# Fitting an antibody Fv to a phage protein

The binder covers a highly charged surface of its target, a phage protein. Strands carrying arginines and glutamates lie beside helices rich in acidic and basic side chains, and a loop adds a phenylalanine and a proline.

The target sequence is: MGIGTDEWVEILTLDQLRYARDQMDKKIKTAEAQPKRCVWRVCRGGLAEENYREEDFEKAAEHLVRIFKEHFIEEAKAFVDHHYGTLRFEREIPHISVELATQFEYDNEWFPAET

The starting antibody Fv is: VH: EVKLHQSGAELVNPGASVKISCKAPGYKNVSYYLEWVKQRPGHGLEWIGEIVTGNGNTNYNEKFKDKATFTADTSSNTAYMQLSSLTSDDSAVYYCAKRYFHYWGQGTTVTVSS VL: DIELTQSPSSMYASLGERVTITCKASQDIGKSLNWFQQKPGKSPKTLIYHADSLDDGVPSRFSGSGSGQDYSLIISSLEFEDMGIYYCLQKYKYPFTFGGGTKLELK

Co-folded model of the target and the binder:
């Protein structure tokens, strides 16, 4: 017999509801206090092509350079020719963005073991 | 170190279809261009086309547009190429690779019996 | 389609020799050219990207040069493990196209 979240909430007393909320708040606060690590995201056109570990910033930077050499320059040339020399890259310029992750998220969500 | 893993060899009858998988390492929220390449003995390498895994956008070499169909499953980081209406000319090794061709799959041999 | 013509189609060379393989494009491809090595039974391995940039983990004896339509792969001092087939690839325009390959054999 399973109990859903809305089923569970409907059968509890007010005191039980307050206790459950307080326990959830404690767990959330503990999780938020964990040390965090950086994830370097190499992005192009609103999409991340690859995520890099905190210690691999140099690899992320090299990836960004490859995008500019092989992909971005060609797109810039095509756009400029089409629009009388106007560059359209201001919205989608390739870049590196940062995400912060707990060690658990890092090991299990961002960089899970290879299968 | 960073390798794409492809499905195993296929022996198939003429006129049948085959679906080749290409699995990337499990990375969160990534989208990249995945390239498909054909290699036949004595015919070198041919680019079949590509798919952007995050949104499903495709570019096909016109030569293969009626032969190959690309799909991707972002939840499993797996891309697929289906080859239809197989003939002996489709017997080849098929590779997947990321767009910059820095990471290649190990190849999948398809043999179409005559 | 952009054609890539590799020369020679095959060659013999001795250990320690300087080897040059060329790739000529049918039009200007803006250095959007990669070089690959393929050994028997293996997938291709990238050596050079963007005409002259060495890929990670590739020995420094490999180099690339060229612009416009004319590109070269150079092995400064041939080693035994360098035997195999070498391909160029242009990524300037769809469809992407490969050169016909150059088979490099030990003399």
């Amino acid at each position: 017999m399973g109990i859903g979240t809305d089923e569970w909430v409907e059968i509890l007393t007010l005191d039980q509801l307050r206790y459950a909320r307080d326990q959830m708040d404690k767990k959330i606060k503990t999780a938020e206090a964990q040390p965090k690590r950086c994830v370097w995201r190499v992005c192009r056109g609103g999409l991340a092509e690859e995520n890099y570990r905190e210690e691999d910033f140099e690899k992320a930077a090299e990836h960004l350079v490859r995008i500019f050499k092989e992909h971005f320059i060609e797109e810039a040339k095509a756009f400029v020719d089409h629009h009388y020399g106007t560059l359209r890259f201001e919205r989608e310029i390739p870049h590196i963005s940062v995400e912060l992750a707990t060690q658990f998220e890092y090991d299990n969500e961002w960089f899970p073991a290879e299968t | 170190e960073v390798k794409l893993h492809q499905s195993g060899a296929e022996l198939v009858n003429p006129g049948a279809s085959v679906k080749i998988s290409c699995k990337a390492p499990g990375y969160k929220n990534v989208s990249y261009y995945l390239e498909w390449v054909k290699q036949r003995p004595g015919h070198g390498l041919e680019w079949i086309g590509e798919i952007v895994t995050g949104n499903g956008n495709t570019n096909y070499n016109e030569k293969f547009k009626d032969k190959a169909t690309f799909t991707a499953d972002t939840s499993s980081n797996t891309a697929y190429m289906q080859l239809s209406s197989l003939t002996s000319d489709d017997s080849a090794v098929y590779y997947c690779a990321k767009r910059y061709f820095h990471y290649w799959g190990q190849g999948t041999t398809v043999t179409v019996s005559s | 389609d952009i054609e890539l013509t590799q020369s020679p189609s095959s060659m013999y060379a001795s250990l320690g020799e300087r080897v040059t393989i060329t790739c000529k494009a049918s039009q200007d491809i803006g250095k959007s050219l990669n070089w690959f090595q393929q050994k028997p039974g293996k997938s291709p391995k990238t050596l050079i990207y963007h005409a002259d940039s060495l890929d990670d983990g590739v020995p420094s004896r490999f180099s690339g040069s060229g612009s416009g339509q004319d590109y070269s792969l150079i092995i400064s001092s041939l080693e035994f493990e360098d035997m195999g087939i070498y391909y160029c690839l242009q990524k300037y325009k769809y469809p992407f196209t490969f050169g016909g390959g150059t088979k490099l054999e030990l003399k």

Every structure and effect described here is computed rather than measured. Numbering is sequential along each chain. Binder residues are marked VH or VL, and all others belong to the target. Each mutant is built on and compared with the reference, the best design so far.

## 1. VH K28->V

What consequence does VH K28->V have for binding? Predicted binding becomes weaker. This CDR-H1 substitution exchanges a long, positive side chain for a short, branched hydrophobic one. Neither the starting design nor the mutant docks reliably, so contacts cannot explain the loss.

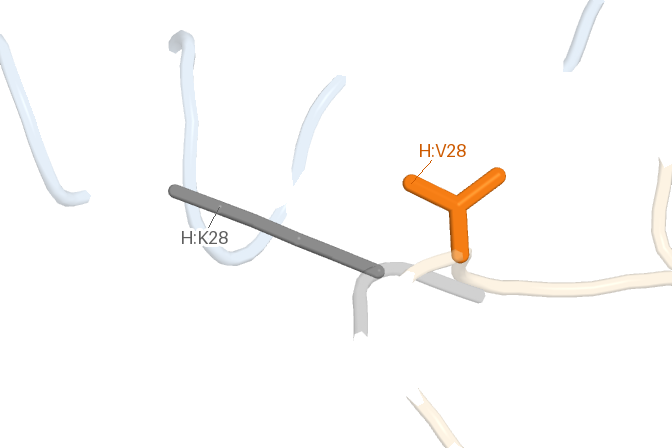
VH K28->V in superimposed models, with the old side chain gray and the new one orange; target residues, blue in these close-ups, are too distant to draw here. Each close-up shows one of several predicted models, with close polar atoms joined by dashes; only those that persist from model to model count as bonds in the text.

## 2. VL K91->V

Does VL K91->V confer improved recognition of the target? No, predicted recognition is about the same. CDR-L3 loses a positive charge, but the binder's placement stays uncertain, so this says little about the position's preferences.

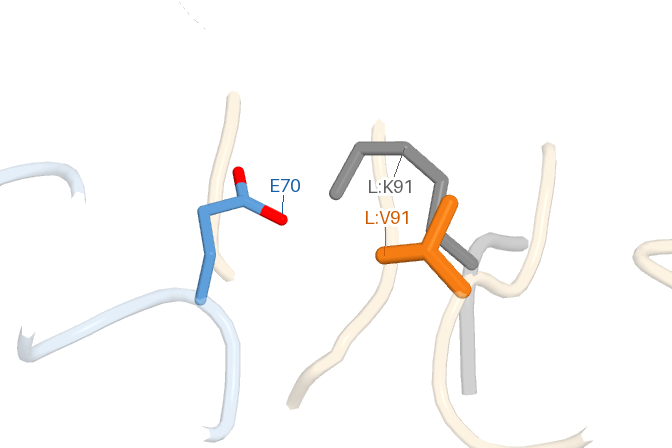
VL K91->V with target E70.

## 3. VH Y32->W

Is the VH Y32->W mutant worth synthesizing for tighter binding? Probably not, as modelled binding looks unchanged. A larger aromatic side chain in CDR-H1 still leaves the binder without a trustworthy orientation.

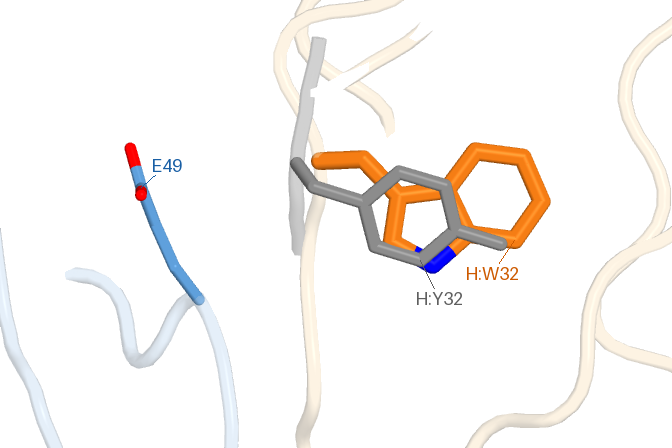
VH Y32->W with target E49.

## 4. VH K98->S

How would binding shift if the binder took on VH K98->S? It is predicted to weaken. Serine removes both reach and charge at the base of CDR-H3, but the models are too uncertain to show which matters.

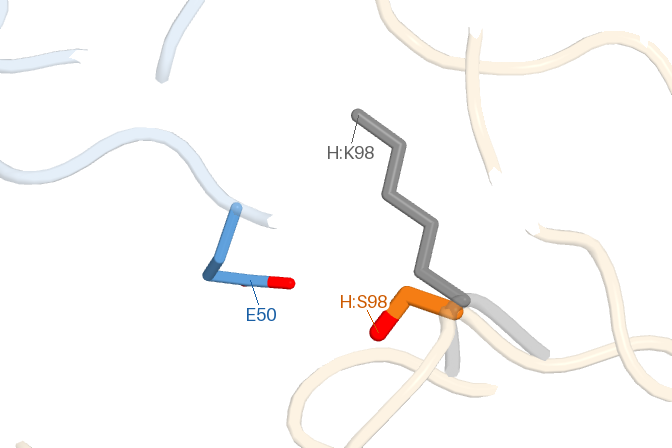
VH K98->S in superimposed models, with target E50.

## 5. VH K28->H and VH H102->E

Would VH K28->H with VH H102->E compromise the hold on the target? Probably not, since the predicted hold stays about the same. CDR-H1 trades lysine for a polar ring, and CDR-H3 gains an acid. No dependable contacts emerge, and the substitutions could each be neutral or could cancel out.

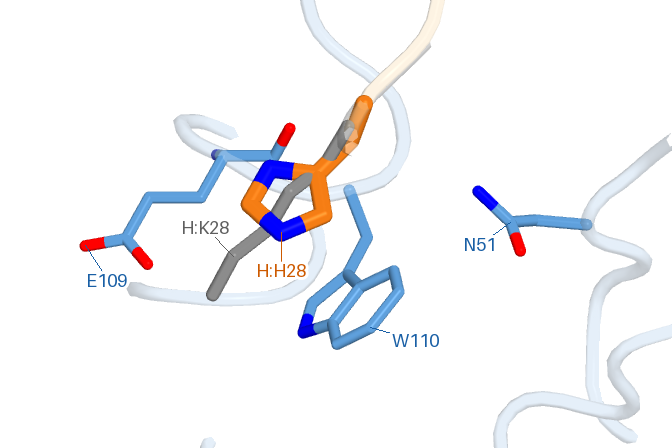
VH K28->H with target N51, E109 and W110.

## 6. VH S31->F and VL Y49->H

Does binding go down after VH S31->F and VL Y49->H? Yes, computed binding goes down. CDR-H1 gains bulk while a VL framework position gets a smaller ring. With docking still unresolved, neither substitution can be singled out, and the starting design remains the reference.

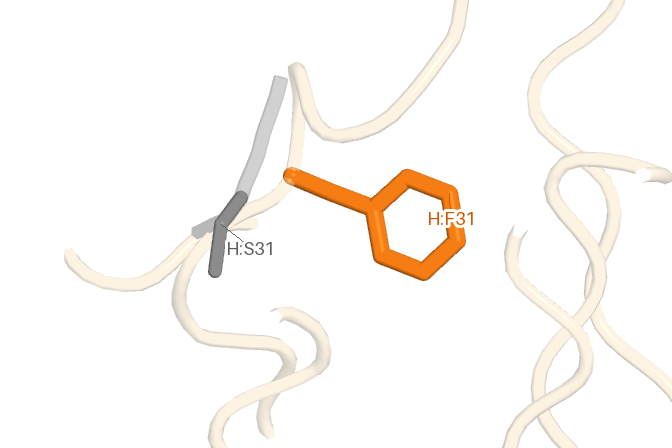
VH S31->F in superimposed models, with no target residue near enough to draw.

## 7. VH Y27->R and VH N29->D

What do VH Y27->R and VH N29->D together do to binding? Predicted binding becomes stronger. The previously unsettled binder now takes a defined position. In CDR-H1, VH R27 rests against target E50 and forms a salt bridge with it, while the backbone of VH D29 hydrogen bonds to target R41.

Matching the charges on the target's strands plausibly anchors the loop, although the credit cannot be divided between the substitutions. Both carry forward into the new reference.

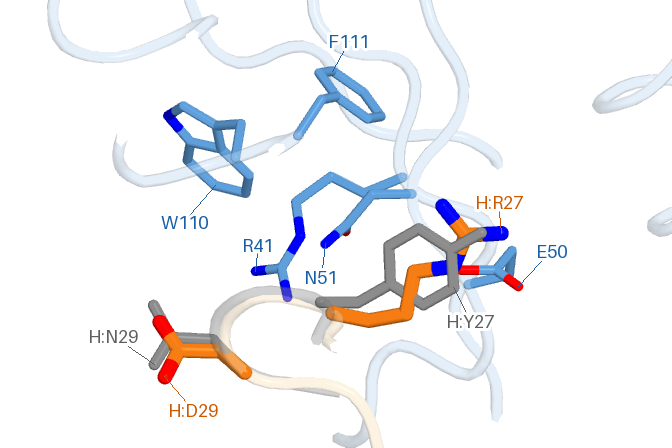
VH Y27->R and VH N29->D with target R41, E50, N51, W110 and F111.

## 8. VH G26->T

Does VH G26->T improve recognition of the target? Yes, modelled recognition improves. Glycine at this CDR-H1 position only grazes target P112, and threonine brushes both P112 and E114. Elsewhere, VH K98 loses a salt bridge with target E50.

Such light contacts hardly explain the gain. Threonine may instead help by restricting a backbone that glycine leaves flexible. This mutant becomes the reference.

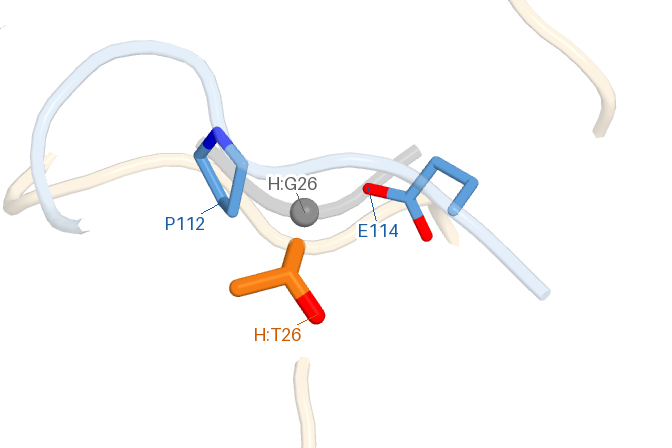
VH G26->T with target P112 and E114.

## 9. VL D55->Y

Is VL D55->Y worth making if the goal is tighter binding? No, it is predicted to bind worse. The CDR-L2 aspartate forms a salt bridge with R66 on a target helix, whereas tyrosine merely lies against that arginine.

VH K98 regains its bridge to target E50, and VL D56 comes to rest on target E62. These gains apparently fail to repay the lost charge pair, so the aspartate stays.

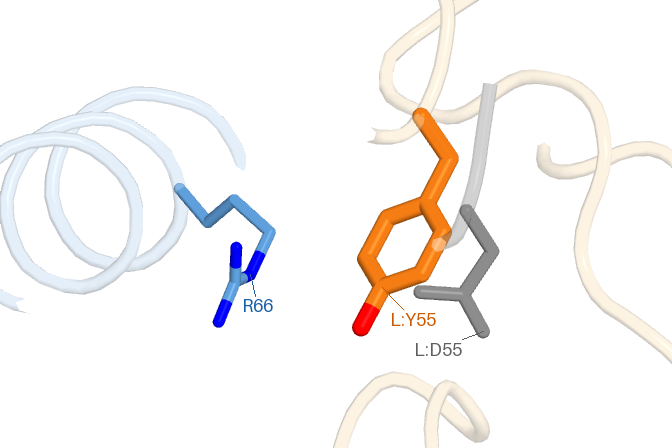
VL D55->Y with target R66.

## 10. VH R27->A

How would binding shift with VH R27->A? It is expected to weaken greatly. The CDR-H1 arginine makes salt bridges with target E50 and E114, and with alanine the binder can no longer be placed reliably. Because VH D29 is still present, this suggests that the arginine's reach and charge matter in their own right. The reference keeps it.

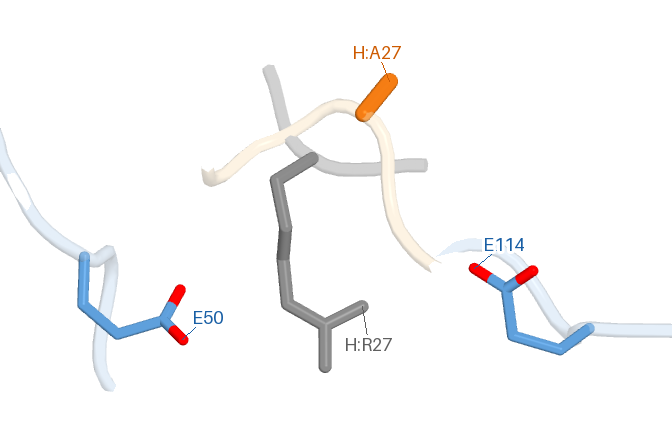
VH R27->A in superimposed models, with target E50 and E114.

## 11. VH V30->Y

Would VH V30->Y compromise the binder's hold? Yes, the predicted hold is far weaker. This CDR-H1 valine nestles against target E49 and E50, while the tyrosine mutant has no convincing docked arrangement. A large ring probably cannot fit where the loop runs so close to the strand, and valine is retained.

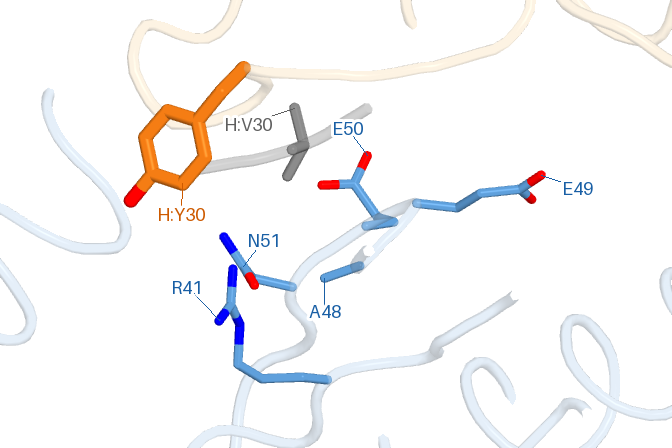
VH V30->Y in superimposed models, with target R41, A48, E49, E50 and N51.

## 12. VH D29->Q

Does binding drop after VH D29->Q? Yes, it drops in the prediction. Both residues make the same hydrogen bond from the CDR-H1 backbone to target R41. Elsewhere, VH K28 trades packing against target E109 for a salt bridge, and VL H50 loses its hydrogen bond to the backbone of target K69.

The unchanged local bond cannot explain the result. Aspartate, which stays, may shape the loop better or suit the positive charge near target R41.

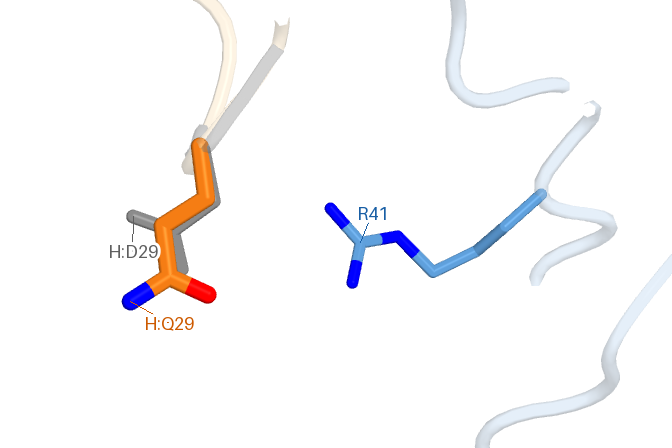
VH D29->Q with target R41.

## 13. VH K28->I

What consequence does VH K28->I have? Computed binding becomes much weaker. The CDR-H1 lysine lies against target E109 and W110, and its backbone hydrogen bonds to target R41 and N51. With isoleucine, the binder's position becomes uncertain, so lysine remains.

Valine also does worse here, while histidine, tested only alongside another substitution, brings no clear loss. Hydrophobic side chains that branch near the backbone may therefore distort this stretch or suit its polar surroundings poorly.

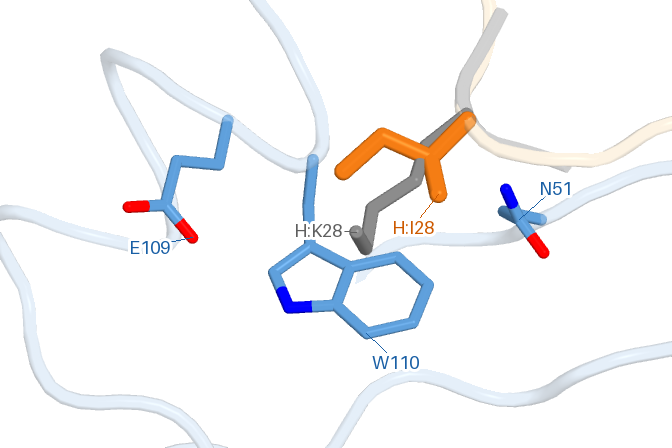
VH K28->I with target N51, E109 and W110.

## 14. VH R99->H

Does VH R99->H confer better recognition? Yes, predicted recognition improves. The CDR-H3 arginine touches and hydrogen bonds to target H63. Histidine still touches H63, but also packs against target E49 and hydrogen bonds to E50 instead. A compact polar ring seems to fit better between strand and helix.

Changes farther away may contribute. VH E1 and VH K28 gain salt bridges with target R53 and E109, respectively, while VH R27 meets target F111 and gives up its bridge to E114. This mutant becomes the reference.

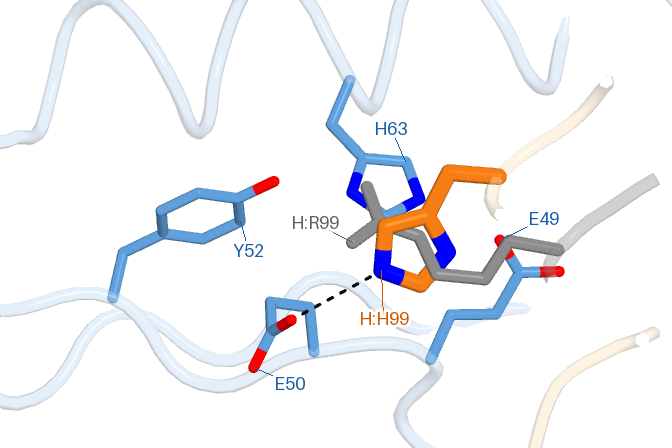
VH R99->H with target E49, E50, Y52 and H63.

## 15. VH R27->P

Is VH R27->P worth synthesizing for a tighter complex? No, it is expected to bind worse. The arginine pairs with target E50 and leans on F111, though it sits near the like charge of R53. Proline contacts target P112 instead.

VH E1 also loses its bridge to target R53, VH T26 its packing against P112, and VH K28 its backbone bond to R41. As with alanine, losing the charge pair with E50 is a likely cost, and proline may reshape CDR-H1 too. The arginine stays.

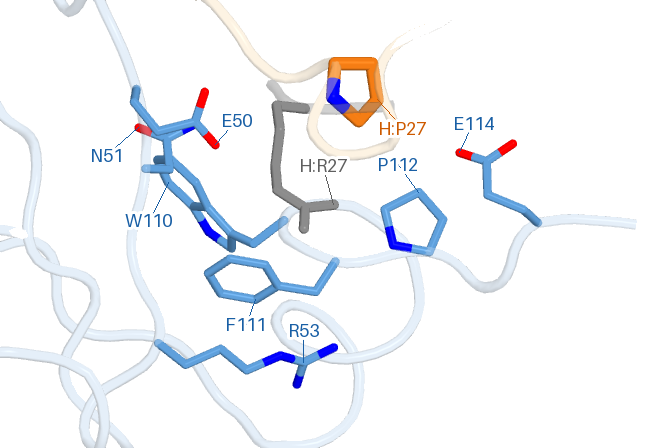
VH R27->P with target E50, N51, R53, W110, F111, P112 and E114.

## What this target wants from a binder

The best design overall is mutant 14, carrying VH G26->T, VH Y27->R, VH N29->D and VH R99->H. Its predicted binding is far better than that of the start, although the modelled interface is only moderately certain.

Its sequence is: VH: EVKLHQSGAELVNPGASVKISCKAPTRKDVSYYLEWVKQRPGHGLEWIGEIVTGNGNTNYNEKFKDKATFTADTSSNTAYMQLSSLTSDDSAVYYCAKHYFHYWGQGTTVTVSS VL: DIELTQSPSSMYASLGERVTITCKASQDIGKSLNWFQQKPGKSPKTLIYHADSLDDGVPSRFSGSGSGQDYSLIISSLEFEDMGIYYCLQKYKYPFTFGGGTKLELK

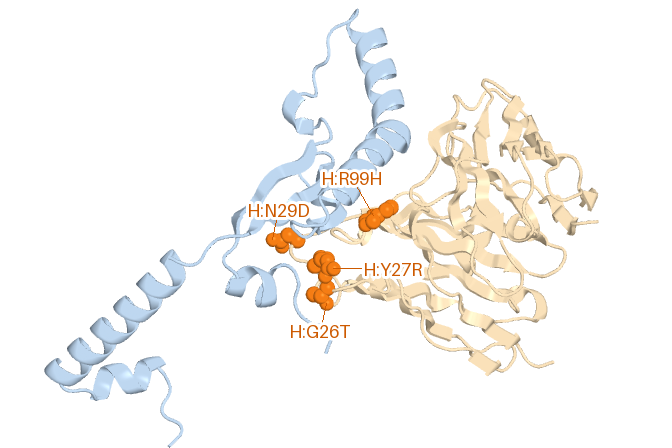
The whole final complex, with the target pale blue, the binder pale orange and side chains that differ from the start as orange spheres.

The predictions favor an interface led by CDR-H1, with its backbone hydrogen bonded to the target's strands. They prefer threonine to glycine at VH 26, arginine at VH 27 to pair with target E50, and lysine at VH 28 to reach target E109 and W110. Aspartate suits VH 29 near target R41, and a compact valine suits VH 30.

In CDR-H3, they favor histidine at VH 99 and lysine at VH 98, both engaging target E50. On the helical side, they favor an acid at VL 55 opposite target R66. VH Y100 and VL Y49 also lie against that helix, but neither is tested alone.

The predictions argue against removing the charges at VH 27, VH 29, VH 98 or VL 55, putting branched hydrophobic residues at VH 28, or crowding VH 30 with a large ring. On this surface, they favor matched charges and a close-fitting loop over added hydrophobic bulk.